Fitting a minibinder to a CHP02436-containing protein

A histidine standing next to an arginine on an exposed helix was the most distinctive residue of the site, its ring able both to pack against nonpolar groups and to form hydrogen bonds. It belonged to the target, a CHP02436-containing protein from Gemmatirosa kalamazoonensis. All structures and binding outcomes described here were computed, and none was measured.

The target sequence was: MAEGDSFRDLRVWQEAQMLARDVNRVVRAFPPTHADLADQMRRAARSVHANIAEGNGKSSRRDYVRLLYDSRASLQEVESDVEALRDTDLATAADVAQMHTRARHVGVLLNALIRSLKPPPNS

The starting binder, a helical design of 88 residues, was: GLTYRQYIRLLRRIYRIVRKAAKNRPLTDDQIRQIVYSYLRANGYQLAAPEVDIMVEKLQMLLDIAEAAADDGDYDDEDDFFDYLDRR

The predicted pose of the binder on its target:
């Protein structure tokens, strides 16, 4: 069936991809002394959209939801790292705000997708 | 141009207008854009078209966040969110 055949049509995936682009742009400017943090943030942001895409390809709803929870955990890691940047000179306030707002947006979309896949509360 | 804090405060003022306009129905990106242009024009701001497009995207993200918070019964104050952004 065409619906759910392409993760690229999922708004949450599109926003998670844009979050990863924002993170990559920001961490690319980190000095070499913070290369480990840059790598960590890059990997966490990639995991957000990668887990959504992998979950969308699963044959069972349970496996899909499990991968979406993995995506949410990676998103929380990104949020934690972005919070840590507020107290540094590694990123501008505007960059921190952009990543923070988009991460929150991904979070609400992700929670909505998870809700849509779970059994109805009155079943 | 605008400092970061001036931009956040501008965004906050426009968000309040957009949030009120969206109270009973979702707004299209074009409708949000018209509100943004009207506000900028009335208040003497000039932003380039790509900057307005980014602001429209941010406003839509903020509306989605606010809708989700209301649905979950989460009492995250929108002012607390903007205070977070402005604190830096």
């Amino acid at each position: 069936m065409a619906e759910g055949d392409s993760f690229r049509d999922l708004r949450v995936w599109q926003e998670a991809q844009m979050l990863a682009r924002d993170v990559n742009r920001v961490v690319r400017a980190f000095p070499p002394t913070h290369a480990d943090l840059a790598d960590q943030m890059r990997r966490a942001a990639r995991s957000v959209h990668a887990n959504i895409a992998e979950g969308n390809g699963k044959s069972s709803r349970r496996d899909y939801v499990r991968l979406l929870y993995d995506s949410r955990a990676s998103l929380q890691e990104v949020e934690s790292d972005v919070e840590a940047l507020r107290d540094t000179d590694l990123a501008t306030a505007a960059d921190v705000a952009q990543m923070h707002t988009r991460a929150r947006h991904v979070g609400v979309l992700l929670n909505a997708l998870i809700r849509s896949l779970k059994p109805p509360p009155n079943s | 141009g605008l400092t970061y804090r001036q931009y956040i405060r501008l965004l906050r003022r426009i968000y309040r207008i957009v949030r009120k306009a969206a109270k009973n129905r979702p707004l299209t990106d074009d409708q949000i854009r018209q509100i943004v242009y009207s506000y900028l024009r009335a208040n003497g701001y000039q932003l380039a078209a790509p900057e307005v497009d980014i602001m429209v995207e941010k406003l839509q993200m903020l509306l989605d966040i606010a809708e989700a918070a209301a649905d979950d019964g989460d009492y995250d104050d929108e002012d607390d969110f903007f205070d977070y952004l402005d604190r830096r």

Each mutant was made from the best design so far, called the template, and compared with it. The starting design served as the first template. It could not be placed reliably on the target, so what its residues touched was unknown.

The first mutant, Y84N/R88Q, put amides in place of a tyrosine in the binder's fourth helix and the arginine at its C terminus. It looked like a worse binder than the template in the prediction. Its position on the target was also uncertain, so no contact explained the loss.

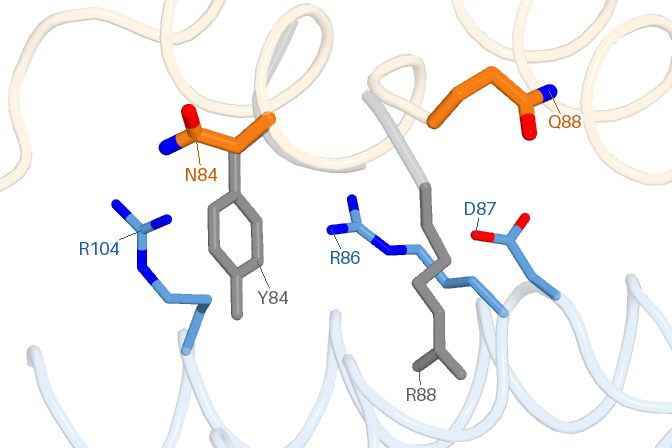
Y84N/R88Q near target R86, D87 and R104, with the old binder laid onto the new pose, old side chains in gray, new ones in orange and target residues in blue. Dashes in these pictures mark polar contacts in a single prediction; the discussion ignores those that don't recur across predictions.

I65M exchanged a branched side chain in the binder's third helix for a more flexible nonpolar one. It left the predicted hold on the target looser. No dependable pose emerged to show why.

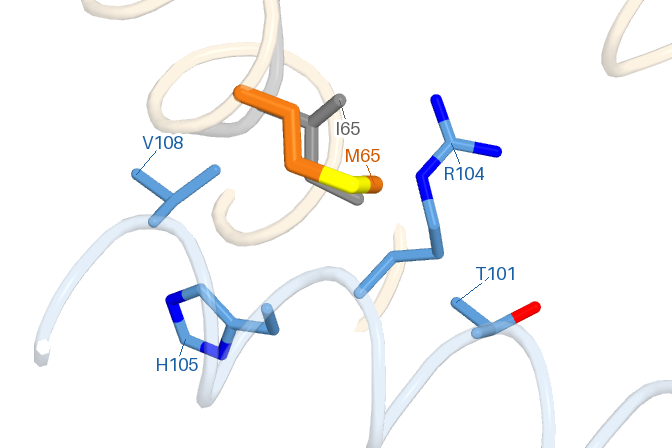
I65M with target T101, R104, H105 and V108.

M61H/Y84E introduced a polar ring into the third helix and an acid into the fourth. Predicted binding was impaired. The complex remained ill defined, and the effects of the two replacements could not be separated.

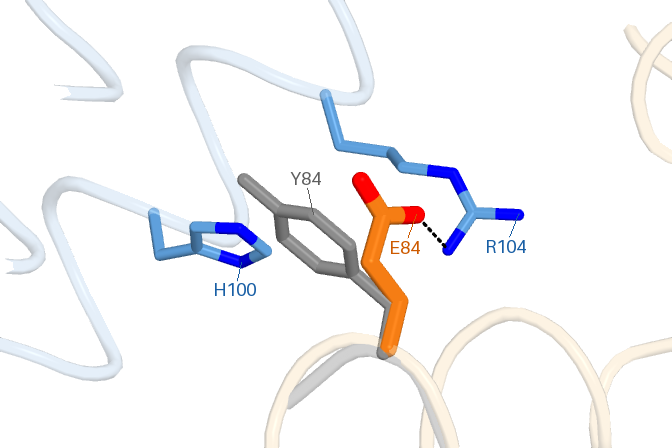
Y84E with target H100 and R104, the old binder laid onto the new pose.

E51D shortened an acidic side chain in the third helix by one methylene group. Against the template, it likely lost on predicted binding. The charge was unchanged, and without a settled pose the cause stayed obscure.

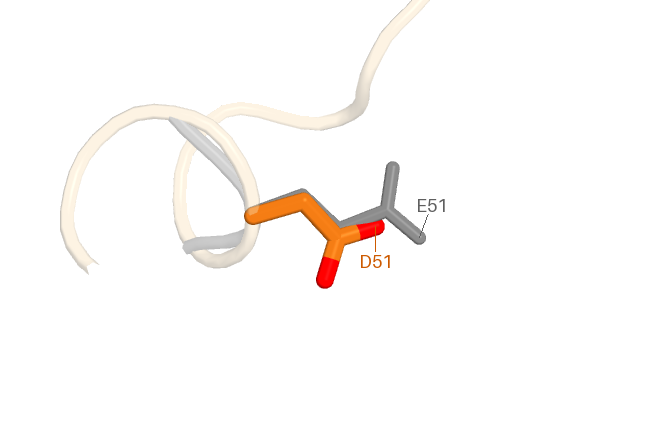
E51D, the old binder laid onto the new pose, with no target residue near enough to draw.

M61H/R87E paired the same third-helix histidine with a charge reversal in the binder's tail. This mutant was modelled as a worse binder than the template, again without a reliable placement. Both mutants carrying M61H had lost, but neither tested it alone.

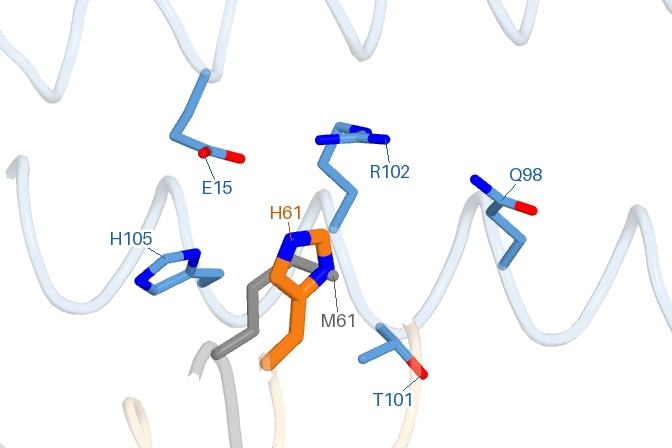
M61H with target E15, Q98, T101, R102 and H105.

I65E/R88L made a nonpolar position in the third helix acidic and the terminal arginine nonpolar. The pair loosened the computed hold on the target. Burying a carboxylate can be costly, but the structure was too uncertain to show whether that had happened.

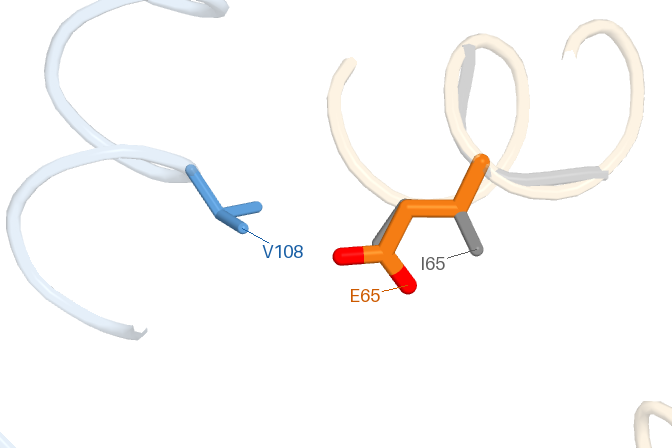
I65E with target V108, the old binder laid onto the new pose.

Y4F/E57D removed a hydroxyl from the first helix and shortened an acid in the third. Binding was predicted to be impaired, conservative though both replacements were. No trustworthy contacts were available to account for it.

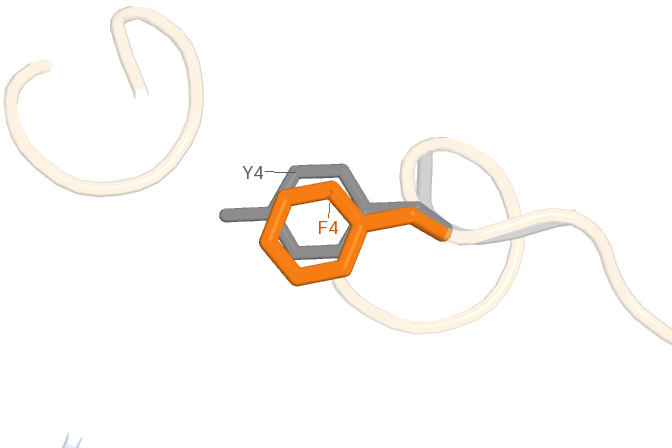
Y4F, the old binder laid onto the new pose, with no target residue in drawing range.

I32V trimmed one carbon from a side chain in the second helix. It likely tied with the template on predicted binding and was not carried forward. The valine made no consistent contact with the target, which may explain why it mattered so little.

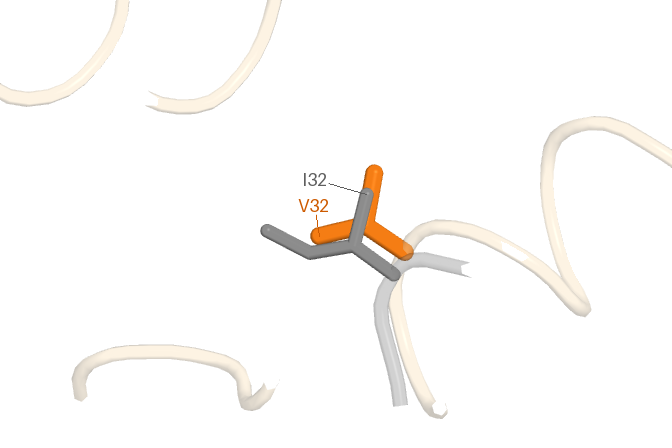
I32V, with no target residue close enough to show.

L85T placed a smaller, hydroxyl-bearing residue in the fourth helix. The mutant looked like a worse binder than the template in the model. Its binding geometry was unresolved, leaving the reason open.

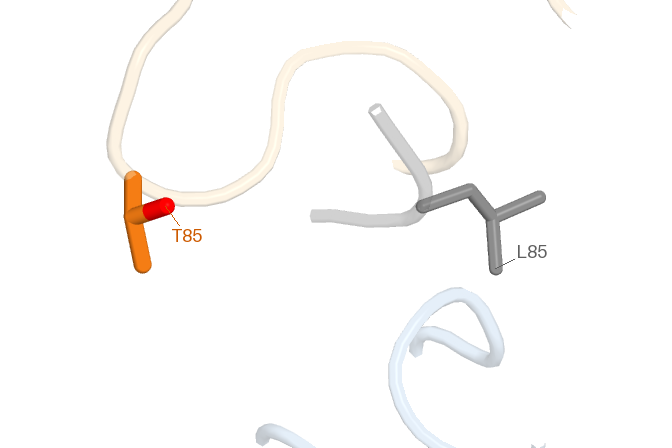
L85T, the old binder laid onto the new pose, with no target residue near enough to appear.

M61G/R88K removed a third-helix side chain and exchanged the terminal arginine for lysine. It left the predicted hold looser. Glycine tends to destabilize helices, but with no firm pose and a second replacement present, that explanation was only a conjecture.

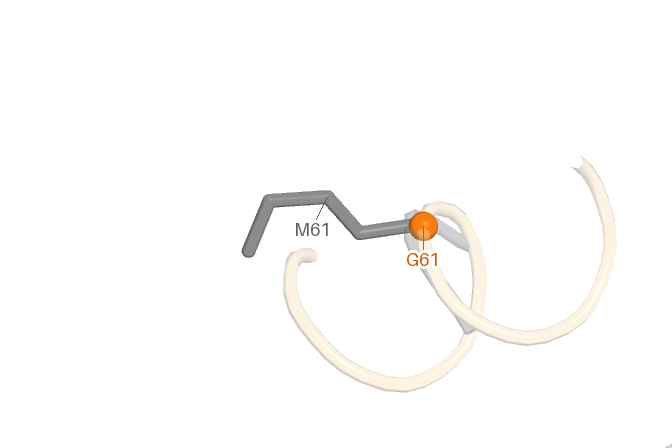
M61G, the old binder laid onto the new pose, with no target residue close enough to draw.

L62N/A68M altered the third helix twice, turning a leucine into a polar amide and an alanine into a long nonpolar residue. Predicted binding was greatly improved, and this mutant became the template. The binder now took a defined position, with its M68 lying against target V108 and L109, while its N62 had no steady partner. Methionine plausibly reached a hydrophobic patch that alanine was too short to cover, although neither replacement was tested alone.

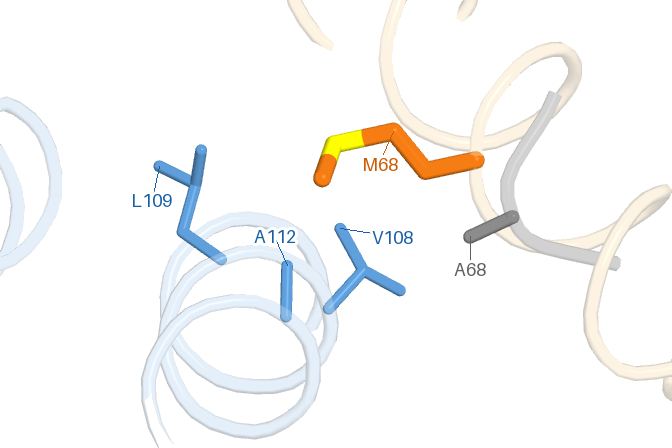
A68M with target V108, L109 and A112.

I65F/M68Y put aromatic rings on successive turns of that helix. In the template, binder I65 rested against target R104, H105 and V108, and binder M68 against V108 and L109. The pair likely lost on predicted binding, and by a wide margin. The defined pose disappeared, suggesting that one or both rigid rings fitted poorly where aliphatic chains had lain.

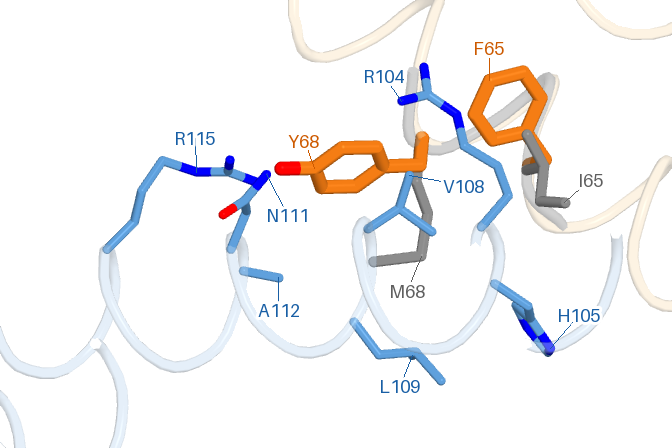
I65F/M68Y laid onto the template's pose, with target R104, H105, V108, L109 and R115 among the residues drawn.

D72K/R88Y changed two charged binder residues. D72, in the third helix, had formed a salt bridge with target R115. R88 had formed one with target E83, and had a backbone hydrogen bond to target R86 despite their like charges. The mutant was modelled as a far worse binder than the template.

Binder K72 now held a positive charge near target R115, and Y88 found no lasting contact. Elsewhere, binder K58 left target Q98 to hydrogen-bond with T101, binder Y84 gained a backbone hydrogen bond with target R104, and binder F81 parted from target H100. The lost salt bridges and new repulsion probably drove the decline, in unknown shares.

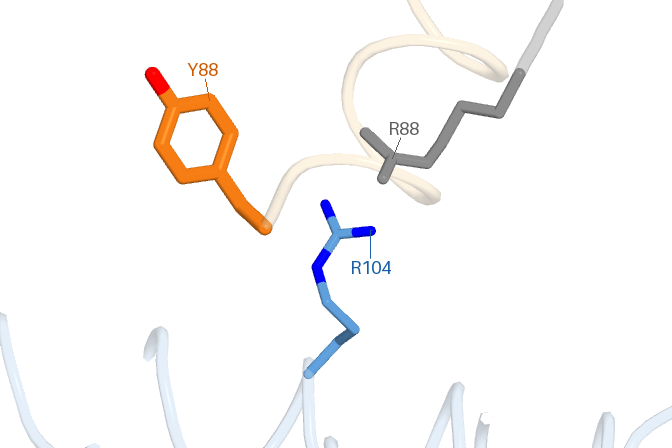
R88Y with target R104, the old binder laid onto the new pose.

K58Q/D86E neutralized a lysine in the third helix and lengthened an acid in the fourth. K58 had lain against target A97, Q98 and T101 and hydrogen-bonded to Q98, whereas D86 had no regular partner. The pair tightened the predicted hold, and both replacements entered the template.

Binder Q58 hydrogen-bonded to the backbone of target A94 while staying against A97 and Q98; E86 still made no steady contact. Binder I54 gained packing with target A94, binder D77 a salt bridge with target R104, and binder Y84 a hydrogen bond with target E83, though binder F81 lost touch with target H100. A neutral amide may have suited this arginine-rich helix better than lysine, but an indirect contribution from D86E could not be excluded.

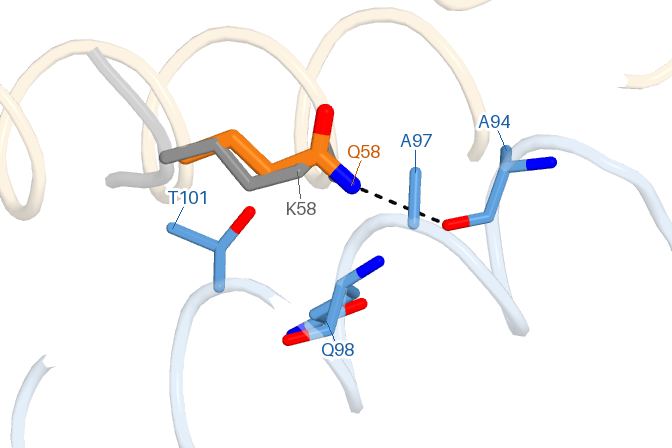
K58Q with target A94, A97, Q98 and T101.

D64E/I65Q changed adjacent third-helix residues that both touched target H105, the histidine beside R104. Binder D64 had packed against it and hydrogen-bonded to it while forming a salt bridge with target R11, and binder I65 had leaned on both R104 and H105. Predicted binding was severely impaired, and the binder could no longer be placed with confidence. The longer acid may have misaligned the polar contacts, or the amide may have been a poor substitute for nonpolar packing.

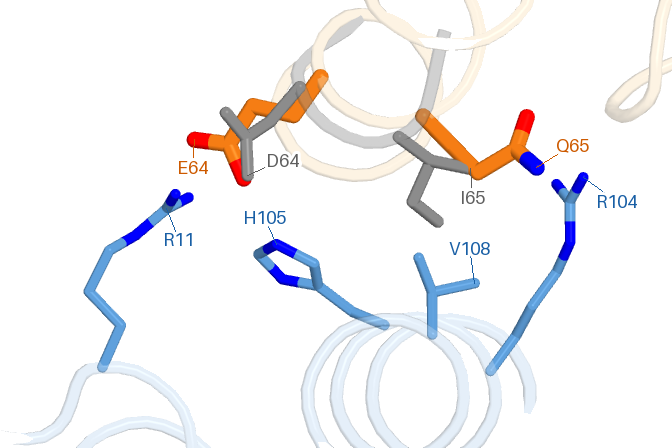
D64E/I65Q laid onto the template's pose, with target R11, R104, H105 and V108.

N62M returned a nonpolar side chain to a third-helix position where asparagine only grazed target T101 and R104. Against the template, it likely won on predicted binding, and it was kept. Binder M62 settled against T101, the hydrogen bond from binder Q58 shifted from the backbone of target A94 to that of A97, and binder Y84 gained packing with target H100. Methionine probably filled space that asparagine had left open. Whether it surpassed the original leucine was not tested directly.

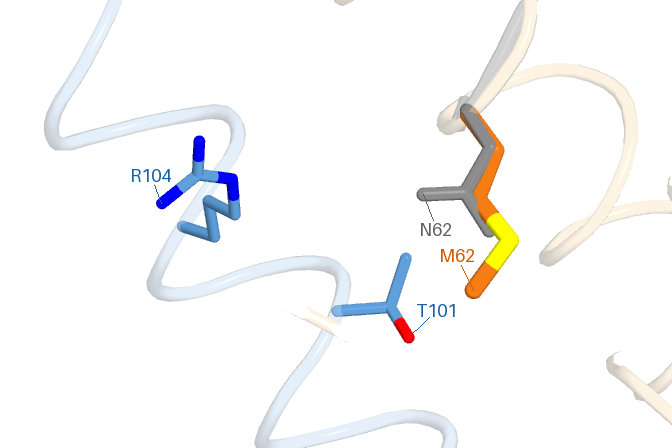
N62M with target T101 and R104.

This mutant was the best design overall. It differed from the start by K58Q/L62M/A68M/D86E, had a confidently modelled interface, and was predicted to bind far better.

Its sequence was: GLTYRQYIRLLRRIYRIVRKAAKNRPLTDDQIRQIVYSYLRANGYQLAAPEVDIMVEQLQMMLDIAEMAADDGDYDDEDDFFDYLERR

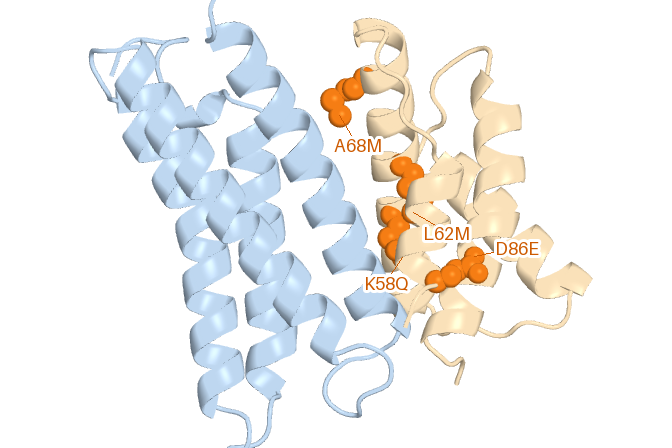
The whole final complex, with the target in pale blue, the binder in pale orange and the side chains that differ from the start as orange spheres.

The predictions favored a binder helix with a nonpolar, nonaromatic face running along the target helix. Binder I54 met target A94 and Q98, M61 met T101, R102 and H105, M62 met T101, I65 met R104 and H105, and M68 met V108 and L109. Single replacements supported methionine over asparagine at position 62 and, in the starting design, isoleucine over methionine at 65.

Polar residues bordered this face. Binder Q58 hydrogen-bonded to target T101 and the A97 backbone, while the binder acids E57, D64, D72 and D76 paired with target R102, R11, R115 and R104, respectively. The binder's Y4 and Y7 covered the region around target A93 and A97, its F81, Y84 and L85 together lay against target R104, E83 and H100, and its tail met target R86 and D87, the latter through a salt bridge from R88.

The predictions disfavored aromatic rings at binder positions 65 and 68, polar residues at 65, a longer acid at 64, a positive charge facing target R115, and the loss of large packing residues at 61, 84 and 85. Most of these cautions came from paired replacements, so they applied more firmly to the combinations tried than to any one residue.